# A nanobody against a HEPN AbiU2-like protein

A phenylalanine on one helix marks this site on the target, a HEPN AbiU2-like domain-containing protein from Alphaproteobacteria. The structures and the direction of each binding change are computed, and no measurement confirms them.

Target sequence: MEKNIKDGDAEQLLPRQIRLVQSLADFQMACSAMEFICELDEDRLVTRVERRRYRCFEDTAVIAYGRAFTNANNLPLLSFKQIKISPSSDERALHERLLERRNKVIAHSDADRQRISFTTECFSLENKLVMMPRWDFDDALEFFAEREALVAWFGTLMSATSKRLFEQVQSMSEIRFVRDHSLIVSSGAEEG

Starting nanobody: QVQLQESGGGLVQAGGSLRLSCAASGSLSNVPGTGWYRQAPGKQREFVAISFGKDPTYAGSVKGRFTISRDNAKNTVYLQMNSLEPEDTAVYYCNVLKGLQSYWGQGTQVTVSA

Co-folded model of the target and the binder:
């Protein structure tokens, strides 16, 4: 079976470079998700349905962020040394909280992490006592107070990751990076 | 989707200055990279300046003479070009890196006469 489309100038990415590309995409996703949360004003009243929607954005940001720091098949973990940043103490604290939250979101078995209150109520219905379960989910956002700091932190990570990738591609042929390992496409300077 | 439009090019004498502007159609807030490239006739497009956040990097031939900056409130990227030389004559292109996407402007001509 022939190899996929081949040009003589195509270059393969090293595992470290693949991690950089994937992490940039993950940080972009995390940043976008958190920016939606930044659209909320502190004083705005939201319905419970709206709060659950923003919780989905927060969970997306946590999961995407955590992927950069999770072992994957044959890819090294992203390190702050690799992208040449020294996080401040506040940034390091945010980092640790994000990873702790990612672990809780993935595990999802600890009742404390779900923050559910459960009660029962008794009602009279058609002259019968009916015991009804009643529960409230605490859908409060874990990172609402830090939402702007997180957007700034994700921006810092995107910039640092972009810079490392820019430096590494200066000696490479102009290629379009693809994640399909069976195909490498080089199209030259299509956009200049 | 980001559309970019350069302006501020023109004819200038050697030793002069120009400021190029690049207006973006969308927000530049949290855009990780903005830059400038140039292309002289018959040559490949070459790197001039790029800023990753607030961290600029310059081509050696322009370092100390050119300054990249941006104004997020105006969604505009700037290139201040001082001590211009005839070798700086080229079409200058604005570039924005947004995640894995790269966006380019149409270019503005800069001509430096001896």
């Amino acid at each position: 079976m022939e190899k996929n489309i081949k040009d003589g100038d195509a270059e393969q990415l090293l595992p470290r470079q693949i991690r950089l590309v994937q992490s940039l995409a993950d940080f972009q996703m995390a940043c976008s998700a958190m920016e939606f949360i930044c659209e909320l004003d502190e004083d705005r009243l939201v319905t419970r349905v709206e709060r659950r929607r923003y919780r989905c954005f927060e969970d997306t940001a946590v999961i995407a962020y955590g992927r950069a720091f999770t072992n994957a098949n044959n890819l090294p973990l992203l390190s702050f040394k690799q992208i040449k940043i020294s996080p401040s103490s506040d940034e390091r604290a945010l980092h640790e909280r994000l990873l702790e939250r990612r672990n809780k979101v993935i595990a999802h078995s600890d009742a404390d992490r779900q923050r559910i209150s459960f009660t029962t109520e008794c009602f009279s219905l058609e002259n019968k006592l009916v015991m009804m379960p009643r529960w409230d989910f605490d859908d409060a956002l874990e990172f609402f107070a830090e939402r702007e700091a997180l957007v700034a932190w994700f921006g810092t990570l995107m910039s640092a990751t972009s810079k490392r990738l820019f430096e590494q591609v200066q000696s490479m042929s102009e290629i379009r990076f693809v994640r399909d390992h069976s195909l490498i496409v080089s199209s030259g300077a299509e956009e200049g | 989707q980001v559309q970019l439009q350069e302006s501020g090019g023109g004819l200038v004498q050697a030793g002069g200055s120009l400021r190029l502007s690049c207006a973006a159609s969308g927000s530049l807030s949290n855009v990780p990279g903005t830059g400038w490239y140039r292309q002289a006739p018959g040559k490949q497009r070459e790197f001039v300046a790029i800023s990753f956040g607030k961290d600029p990097t310059y081509a050696g031939s322009v370092k100390g003479r050119f300054t990249i900056s941006r104004d997020n409130a105006k969604n505009t990227v700037y290139l201040q070009m001082n001590s211009l030389e005839p070798e700086d004559t080229a079409v200058y292109y604005c570039n924005v890196l947004k995640g894995l996407q790269s966006y380019w402007g149409q270019g503005t001509q800069v001509t430096v006469s001896a």

Numbering runs sequentially along each chain, without an antibody scheme. At the start, binder Phe47, Ile50 and Phe52 gather around that phenylalanine, target Phe166. Each trial applies scripted edits to the parent, the best binder so far.

## The edges of CDR2 and CDR3

Trial 1 makes T57D in CDR2 and K98R in CDR3. Binder Thr57 grazes target Lys163, and binder Lys98 grazes target Gln28. If we introduce these edits, the prediction is looser binding, so the parent stays. The binder settles differently, with Asp57 making no lasting contact and Arg98 still only brushing Gln28. Such marginal contacts do little to explain the loss.

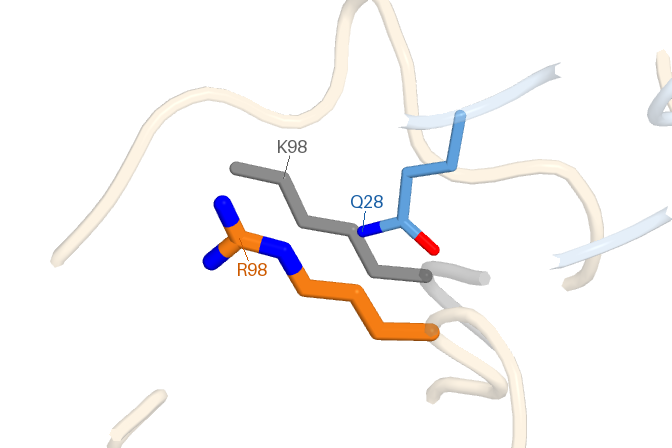
K98R beside target Gln28, with the old side chain gray, the new one orange and target residues blue. In every panel, a dashed line is a polar contact in that particular model; a bond that most other predictions lack is treated as absent in the text.

Trial 2 combines D55A and L100M. Binder Asp55 forms a salt bridge with target Lys163, while binder Leu100 rests against target Val21, Leu24 and Ala25. Given these edits, predicted binding drops sharply, and neither is kept. The variant cannot be placed reliably. Losing a charge pair while reshaping a hydrophobic contact may weaken both loops at once.

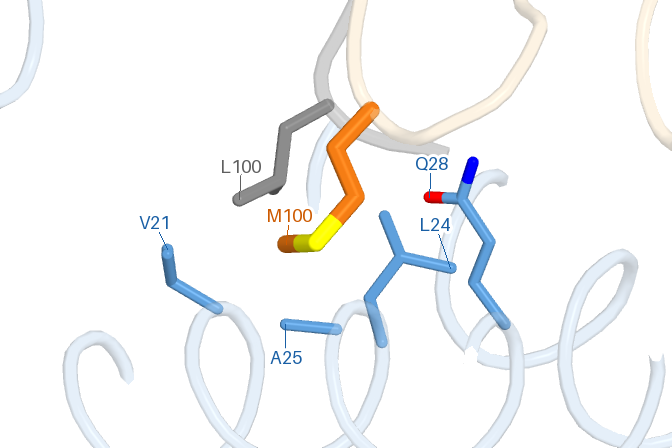
L100M laid onto the parent's pose, with target Val21, Leu24, Ala25 and Gln28.

## CDR1 and the Phe166 patch

Trial 3 evaluates N30R and P32N. Binder Asn30 skims target Cys31, Glu35, Val151 and Met158. Binder Pro32 lies against target Met158 and Ser159, hydrogen-bonding to the latter through its backbone. This binder is predicted to bind more strongly and becomes the parent. In an adjusted pose, Arg30 lies along Val151 and forms a salt bridge with Glu35. Asn32 keeps the Met158 contact and backbone bond, and adds a hydrogen bond to target Ser162. Either new polar interaction could account for the gain.

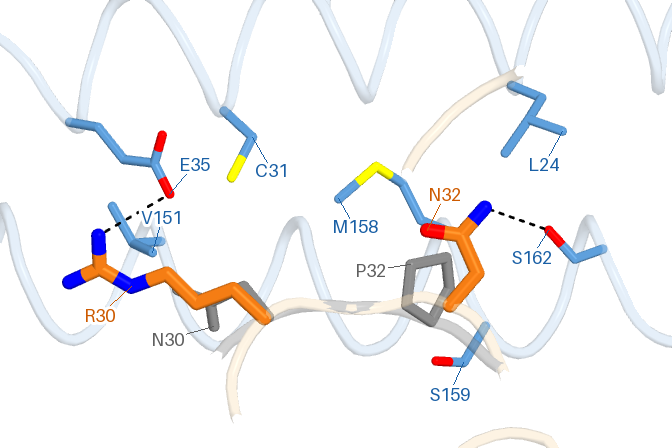
N30R and P32N among target residues including Glu35, Val151, Met158, Ser159 and Ser162.

Trial 4 pairs G33R with L97F, where neither binder Gly33 nor Leu97 has a persistent target contact. The variant is expected to bind far less strongly than the parent and is dropped. Its position on the target is uncertain. Both edits add bulk, which might crowd the binder's own loops.

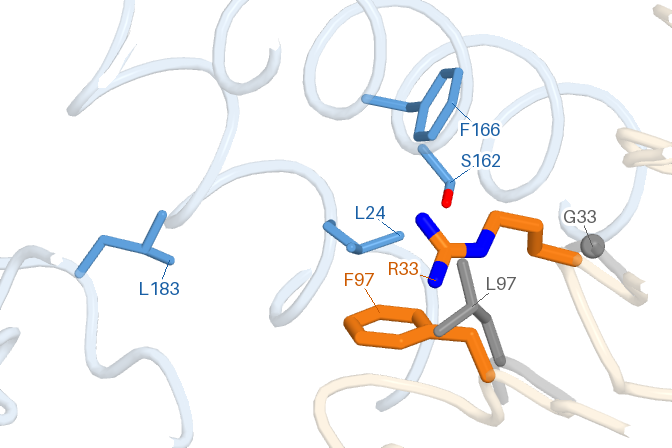
G33R and L97F with target Leu24, Ser162, Phe166 and Leu183.

Trial 5 makes V31A and F52W. Binder Val31 brushes target Ser159, and binder Phe52 covers target Ser159, Ser162, Lys163 and Phe166. With these edits we see tighter predicted binding, and both carry forward. The binder moves, leaving Ala31 still brushing Ser159 and Trp52 against Ser162, Lys163 and Phe166. The broader indole may fit this patch better, although the smaller residue at 31 could also contribute.

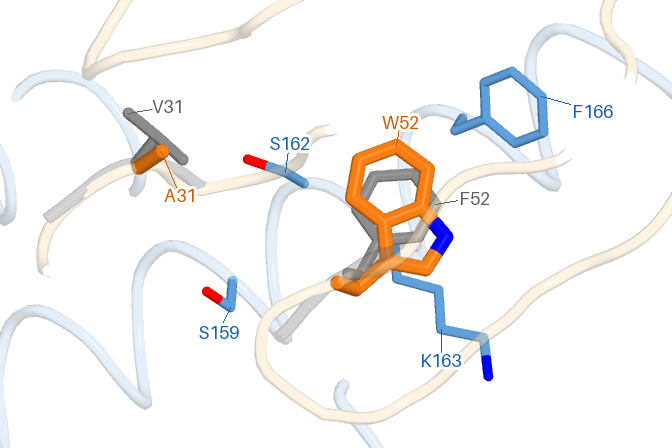
V31A and F52W with target Ser159, Ser162, Lys163 and Phe166.

Trial 6 brings together T57D and L97F. Binder Thr57 and Leu97 lightly touch target Lys163 and Ser162, respectively. Computed binding falls steeply, so the parent stands. Asp57 sits near target Glu167, where like charges may repel. Phe97 reaches target Leu24 and Ser162, but binder Asn32 loses target Met158, and binder Leu100 loses a backbone hydrogen bond to target Gln28. The new packing seems to come at the expense of existing contacts.

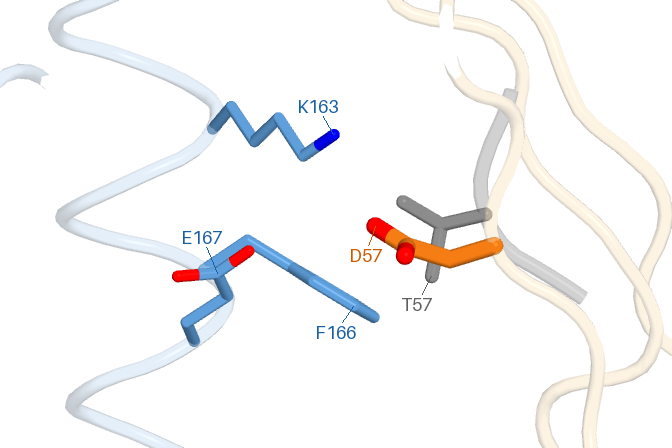
T57D with target Lys163, Phe166 and Glu167.

Trial 7 evaluates A31Q and W52D. Binder Ala31 grazes target Ser159, while binder Trp52 spans target Ser162, Lys163 and Phe166. This binder is predicted to bind much more weakly and is set aside. No dependable placement emerges. A short, charged aspartate probably cannot replace a ring against Phe166, even with Lys163 nearby, though Gln31 may share responsibility.

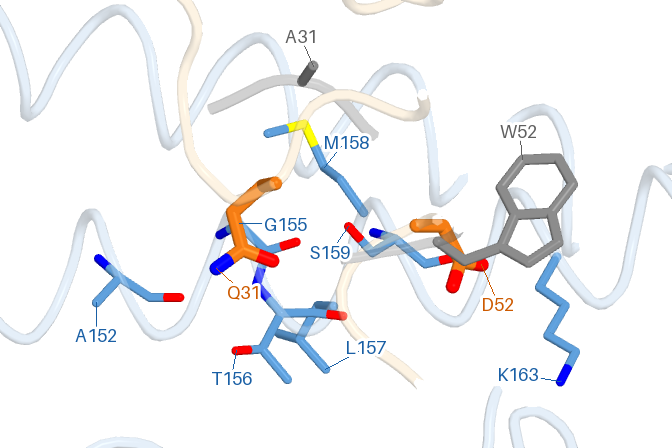
A31Q and W52D laid onto the parent's pose, near target residues including Thr156, Ser159 and Lys163.

## Around target Ser159

Trial 8 makes R30Y and N32R. Binder Arg30 pairs with target Glu35 and touches Val151, while binder Asn32 contacts target Met158 and hydrogen-bonds to Ser159 and Ser162. The variant is modelled as binding less strongly than the parent, which remains. Tyr30 rests on target Val151 and Ala152 but offers no salt bridge. Arg32 preserves its predecessor's contacts and leans on Ser162, while binder Leu100 loses its backbone bond to target Gln28. The missing charge pair is a plausible cause.

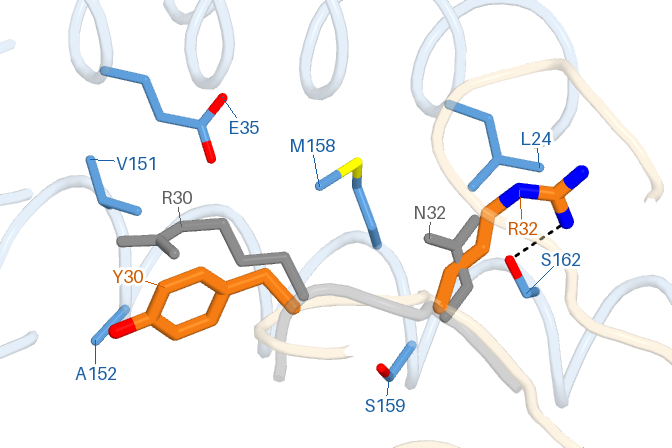
R30Y and N32R with target residues including Glu35, Val151, Ala152, Met158 and Ser162.

Trial 9 combines N32Q and G53Y. Binder Asn32 engages target Met158, Ser159 and Ser162, whereas binder Gly53 scarcely reaches Ser159. Introducing the pair gives tighter predicted binding, and this variant becomes the parent. Gln32 lies against Met158 and Ser159, keeping the backbone bond but not the bond to Ser162. Tyr53 nestles among target Ile85, Thr156, Ser159 and Ala160. It hydrogen-bonds to the backbone of target Lys84, and through its own backbone to Ser159.

Elsewhere, binder Asp55 trades its packing and salt bridge with target Lys163 for a backbone hydrogen bond, and binder Leu100 loses its bond to target Gln28. Filling the space between the target's helix and loop plausibly outweighs these losses, though Gln32 may help too.

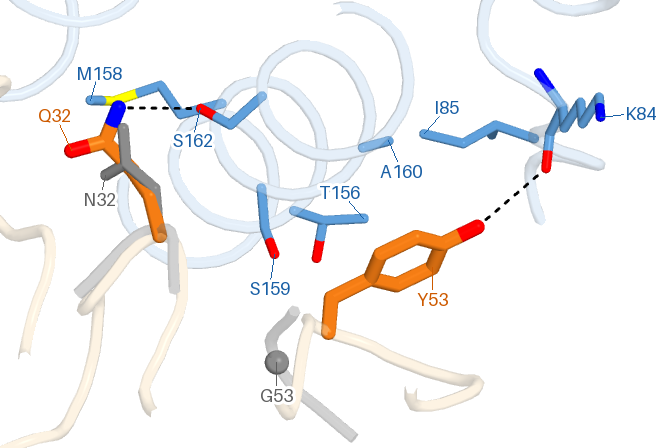
N32Q and G53Y with target residues including Lys84, Ile85, Thr156, Met158, Ser159 and Ala160.

## Where CDR2 and CDR3 meet the helices

Trial 10 makes L97I and L100W. Binder Leu97 skims target Ser162, and binder Leu100 sits against target Leu24 and Gln28. Given these edits, predicted binding drops heavily, and both are discarded. The model finds no convincing arrangement. Tryptophan may be a poor shape for the surface that leucine fits.

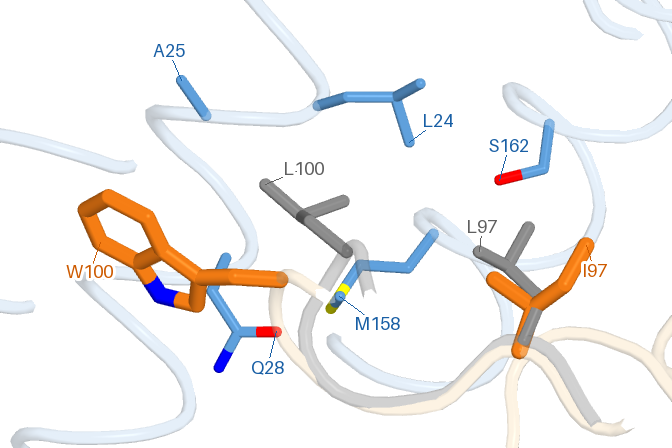
L97I and L100W laid onto the parent's pose, with target Leu24, Ala25, Gln28, Met158 and Ser162.

Trial 11 evaluates I50R and L100I. Binder Ile50 touches target Phe166, and binder Leu100 touches target Leu24 and Gln28. This binder is expected to bind far more weakly, so the parent is retained. The bound position is unresolved. Arginine brings charge into a hydrophobic contact, and isoleucine branches closer to the backbone than leucine. Either could spoil the fit.

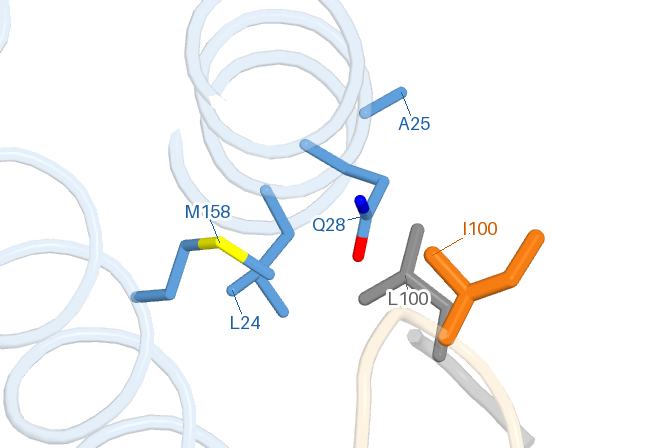
L100I laid onto the parent's pose, with target Leu24, Ala25, Gln28 and Met158.

Trial 12 pairs Y53F with D55E. Binder Tyr53 fills the space beside target Ile85 and bonds to the backbone of target Lys84, while the backbone of binder Asp55 bonds to target Lys163. The variant is computed to bind much less strongly and is not kept. Although both edits are conservative, its placement is unreliable. Phenylalanine lacks the hydroxyl that probably reaches Lys84, but the longer glutamate could also be responsible.

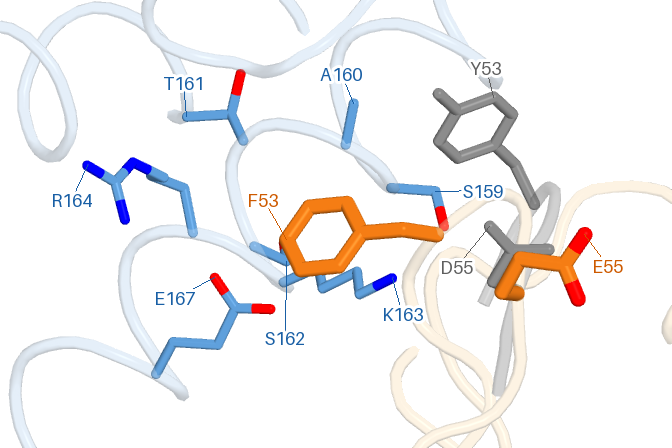
Y53F and D55E laid onto the parent's pose, with target residues including Ser159, Ala160, Lys163 and Glu167.

Trial 13 makes D55Y and L100I, changing the binder's contacts with target Lys163 and with target Leu24 and Gln28, respectively. The prediction is far looser binding, and the parent stays. No trustworthy complex results. L100I also appears in trial 11 and may be a liability, but it is never tested alone.

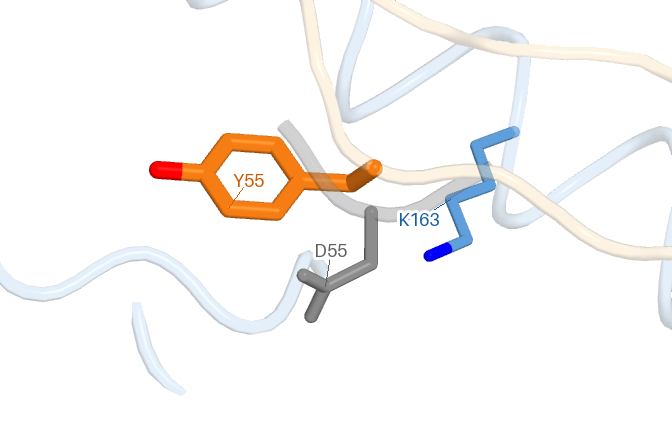
D55Y laid onto the parent's pose, beside target Lys163.

Trial 14 combines D55S and G99R. Binder Asp55 has its backbone bond to target Lys163, and binder Gly99 grazes target Gln28. Modelled binding falls sharply, and the edits are dropped. The pose is in doubt. Serine could in principle keep a backbone bond, so aspartate may also help shape CDR2, or CDR3 may need glycine's flexibility.

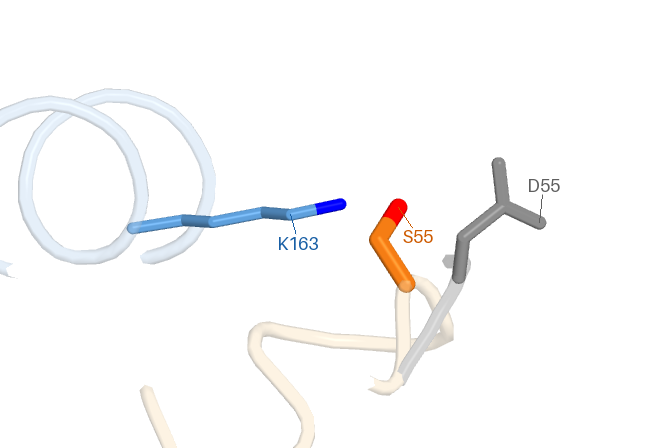
D55S laid onto the parent's pose, beside target Lys163.

Trial 15 evaluates I50W and L100S. Binder Ile50 meets target Phe166, and binder Leu100 meets target Leu24 and Gln28. This binder is predicted to bind far more weakly and does not replace the parent. It cannot be positioned with confidence. Tryptophan may crowd Phe166, while serine offers little nonpolar surface to Leu24.

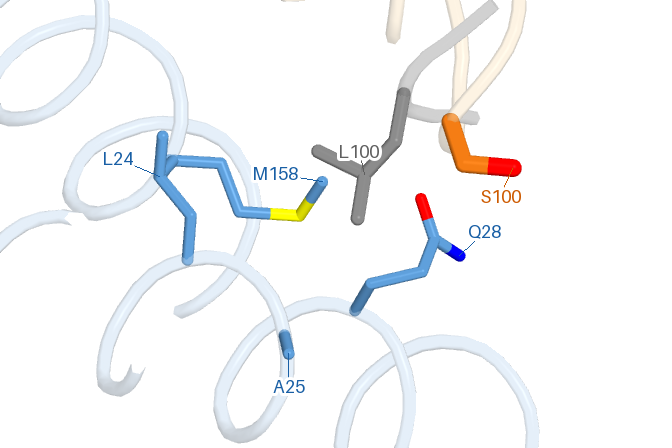
L100S laid onto the parent's pose, with target Leu24, Ala25, Gln28 and Met158.

## From Glu35 to Phe166

Trial 16 makes R30H and W52Q. Binder Arg30 contacts target Glu35 and Val151, and binder Trp52 covers target Ser162, Lys163 and Phe166. The variant is expected to bind much less strongly than the parent, which stands. Its docking is uncertain. Histidine is shorter than arginine and mostly neutral, and glutamine has no ring, so both contact patches probably suffer.

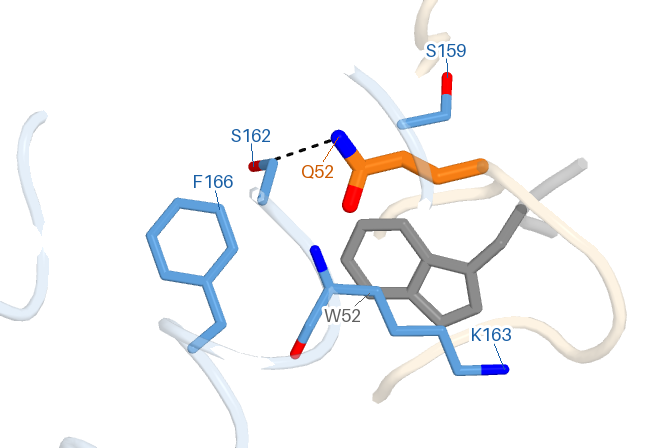
W52Q with target Ser159, Ser162, Lys163 and Phe166.

Trial 17 pairs Q32L with Y53G. Binder Gln32 lies against target Met158 and Ser159, and binder Tyr53 bridges the target's Ser159 helix and Lys84 loop. With these edits we see much looser predicted binding, so neither carries forward. Leu32 keeps Met158 and the backbone bond to Ser159, but Gly53 only brushes Ser159. Binder Asp55 swaps its backbone bond to target Lys163 for the earlier packing and salt bridge. That apparently cannot make up for the missing tyrosine, though Leu32 may add to the loss.

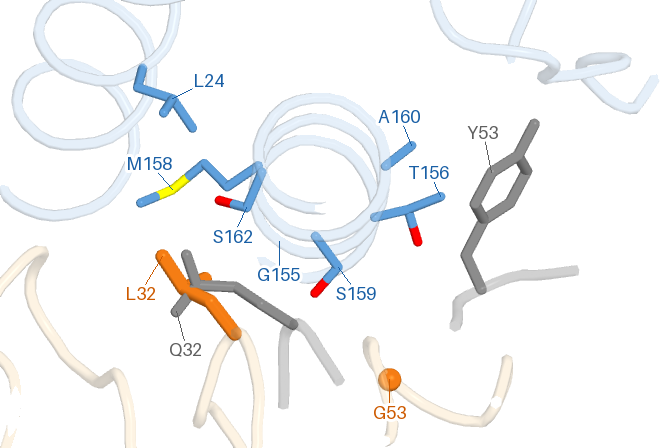
Q32L and Y53G with target residues including Thr156, Met158, Ser159 and Ala160.

Trial 18 makes Q32Y and Y53K, again replacing binder Gln32 at target Met158 and Ser159, and binder Tyr53 at the target's Lys84 loop. Predicted binding drops steeply, and the parent remains. In a displaced pose, Tyr32 adds packing against target Ser162 and a hydrogen bond to target Gln28. Lys53 touches target Gly155 and Ser159 and keeps its backbone bond, but misses the loop. Binder Leu100 also leaves target Leu24. The gains at 32 seem too small to offset these losses.

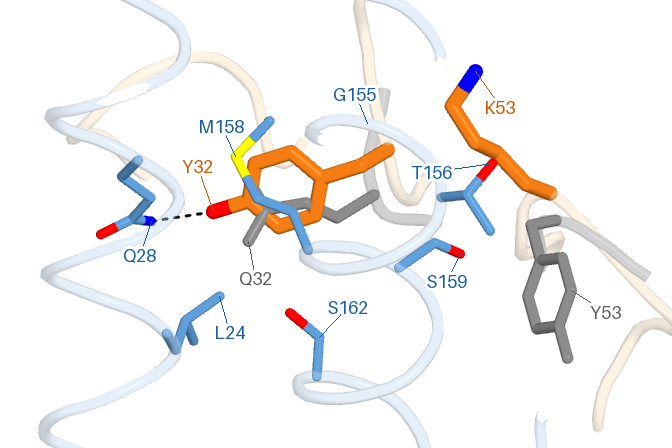
Q32Y and Y53K with target residues including Leu24, Gln28, Gly155, Ser159 and Ser162.

## The whole interface

The best design comes from trial 9 and differs from the start by N30R, V31A, P32Q, F52W and G53Y. It is predicted to bind far more strongly than the starting nanobody, with moderate confidence in the modelled interface.

Final nanobody: QVQLQESGGGLVQAGGSLRLSCAASGSLSRAQGTGWYRQAPGKQREFVAISWYKDPTYAGSVKGRFTISRDNAKNTVYLQMNSLEPEDTAVYYCNVLKGLQSYWGQGTQVTVSA

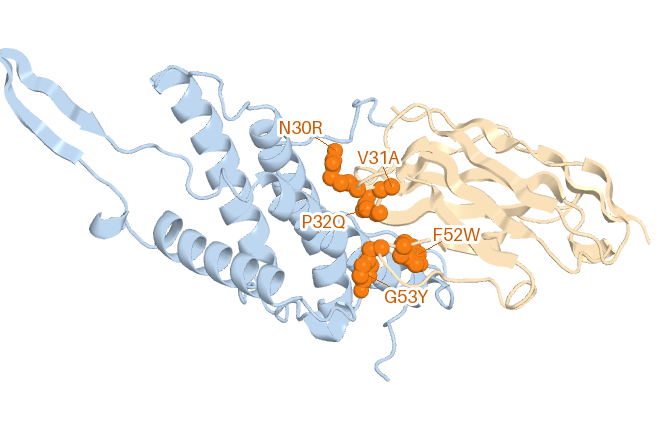
The final complex, with the target pale blue, the binder pale orange and the side chains that differ from the start as orange spheres.

Because edits come in pairs, preferences at single positions are inferences. The predictions favor a hydrophobic cluster around target Phe166, made of binder Phe47, Ile50 and a large aromatic at 52. They favor tyrosine at binder 53, with its ring between target Ile85 and the Ser159 helix and a hydrogen bond to the Lys84 backbone. Binder 30 appears to need a long, positive side chain for target Glu35. At binder 32, the backbone bond to target Ser159 persists across side chains, and the best design has glutamine there, next to a small Ala31.

The predictions also favor keeping binder Asp55 near target Lys163 and binder Leu100 against target Leu24 and Gln28, since every variant replacing either fares much worse. They argue against charged or small polar residues facing Phe166, an acid at binder 57 near target Glu167, and extra bulk at binder 33, 50, 97 or 99.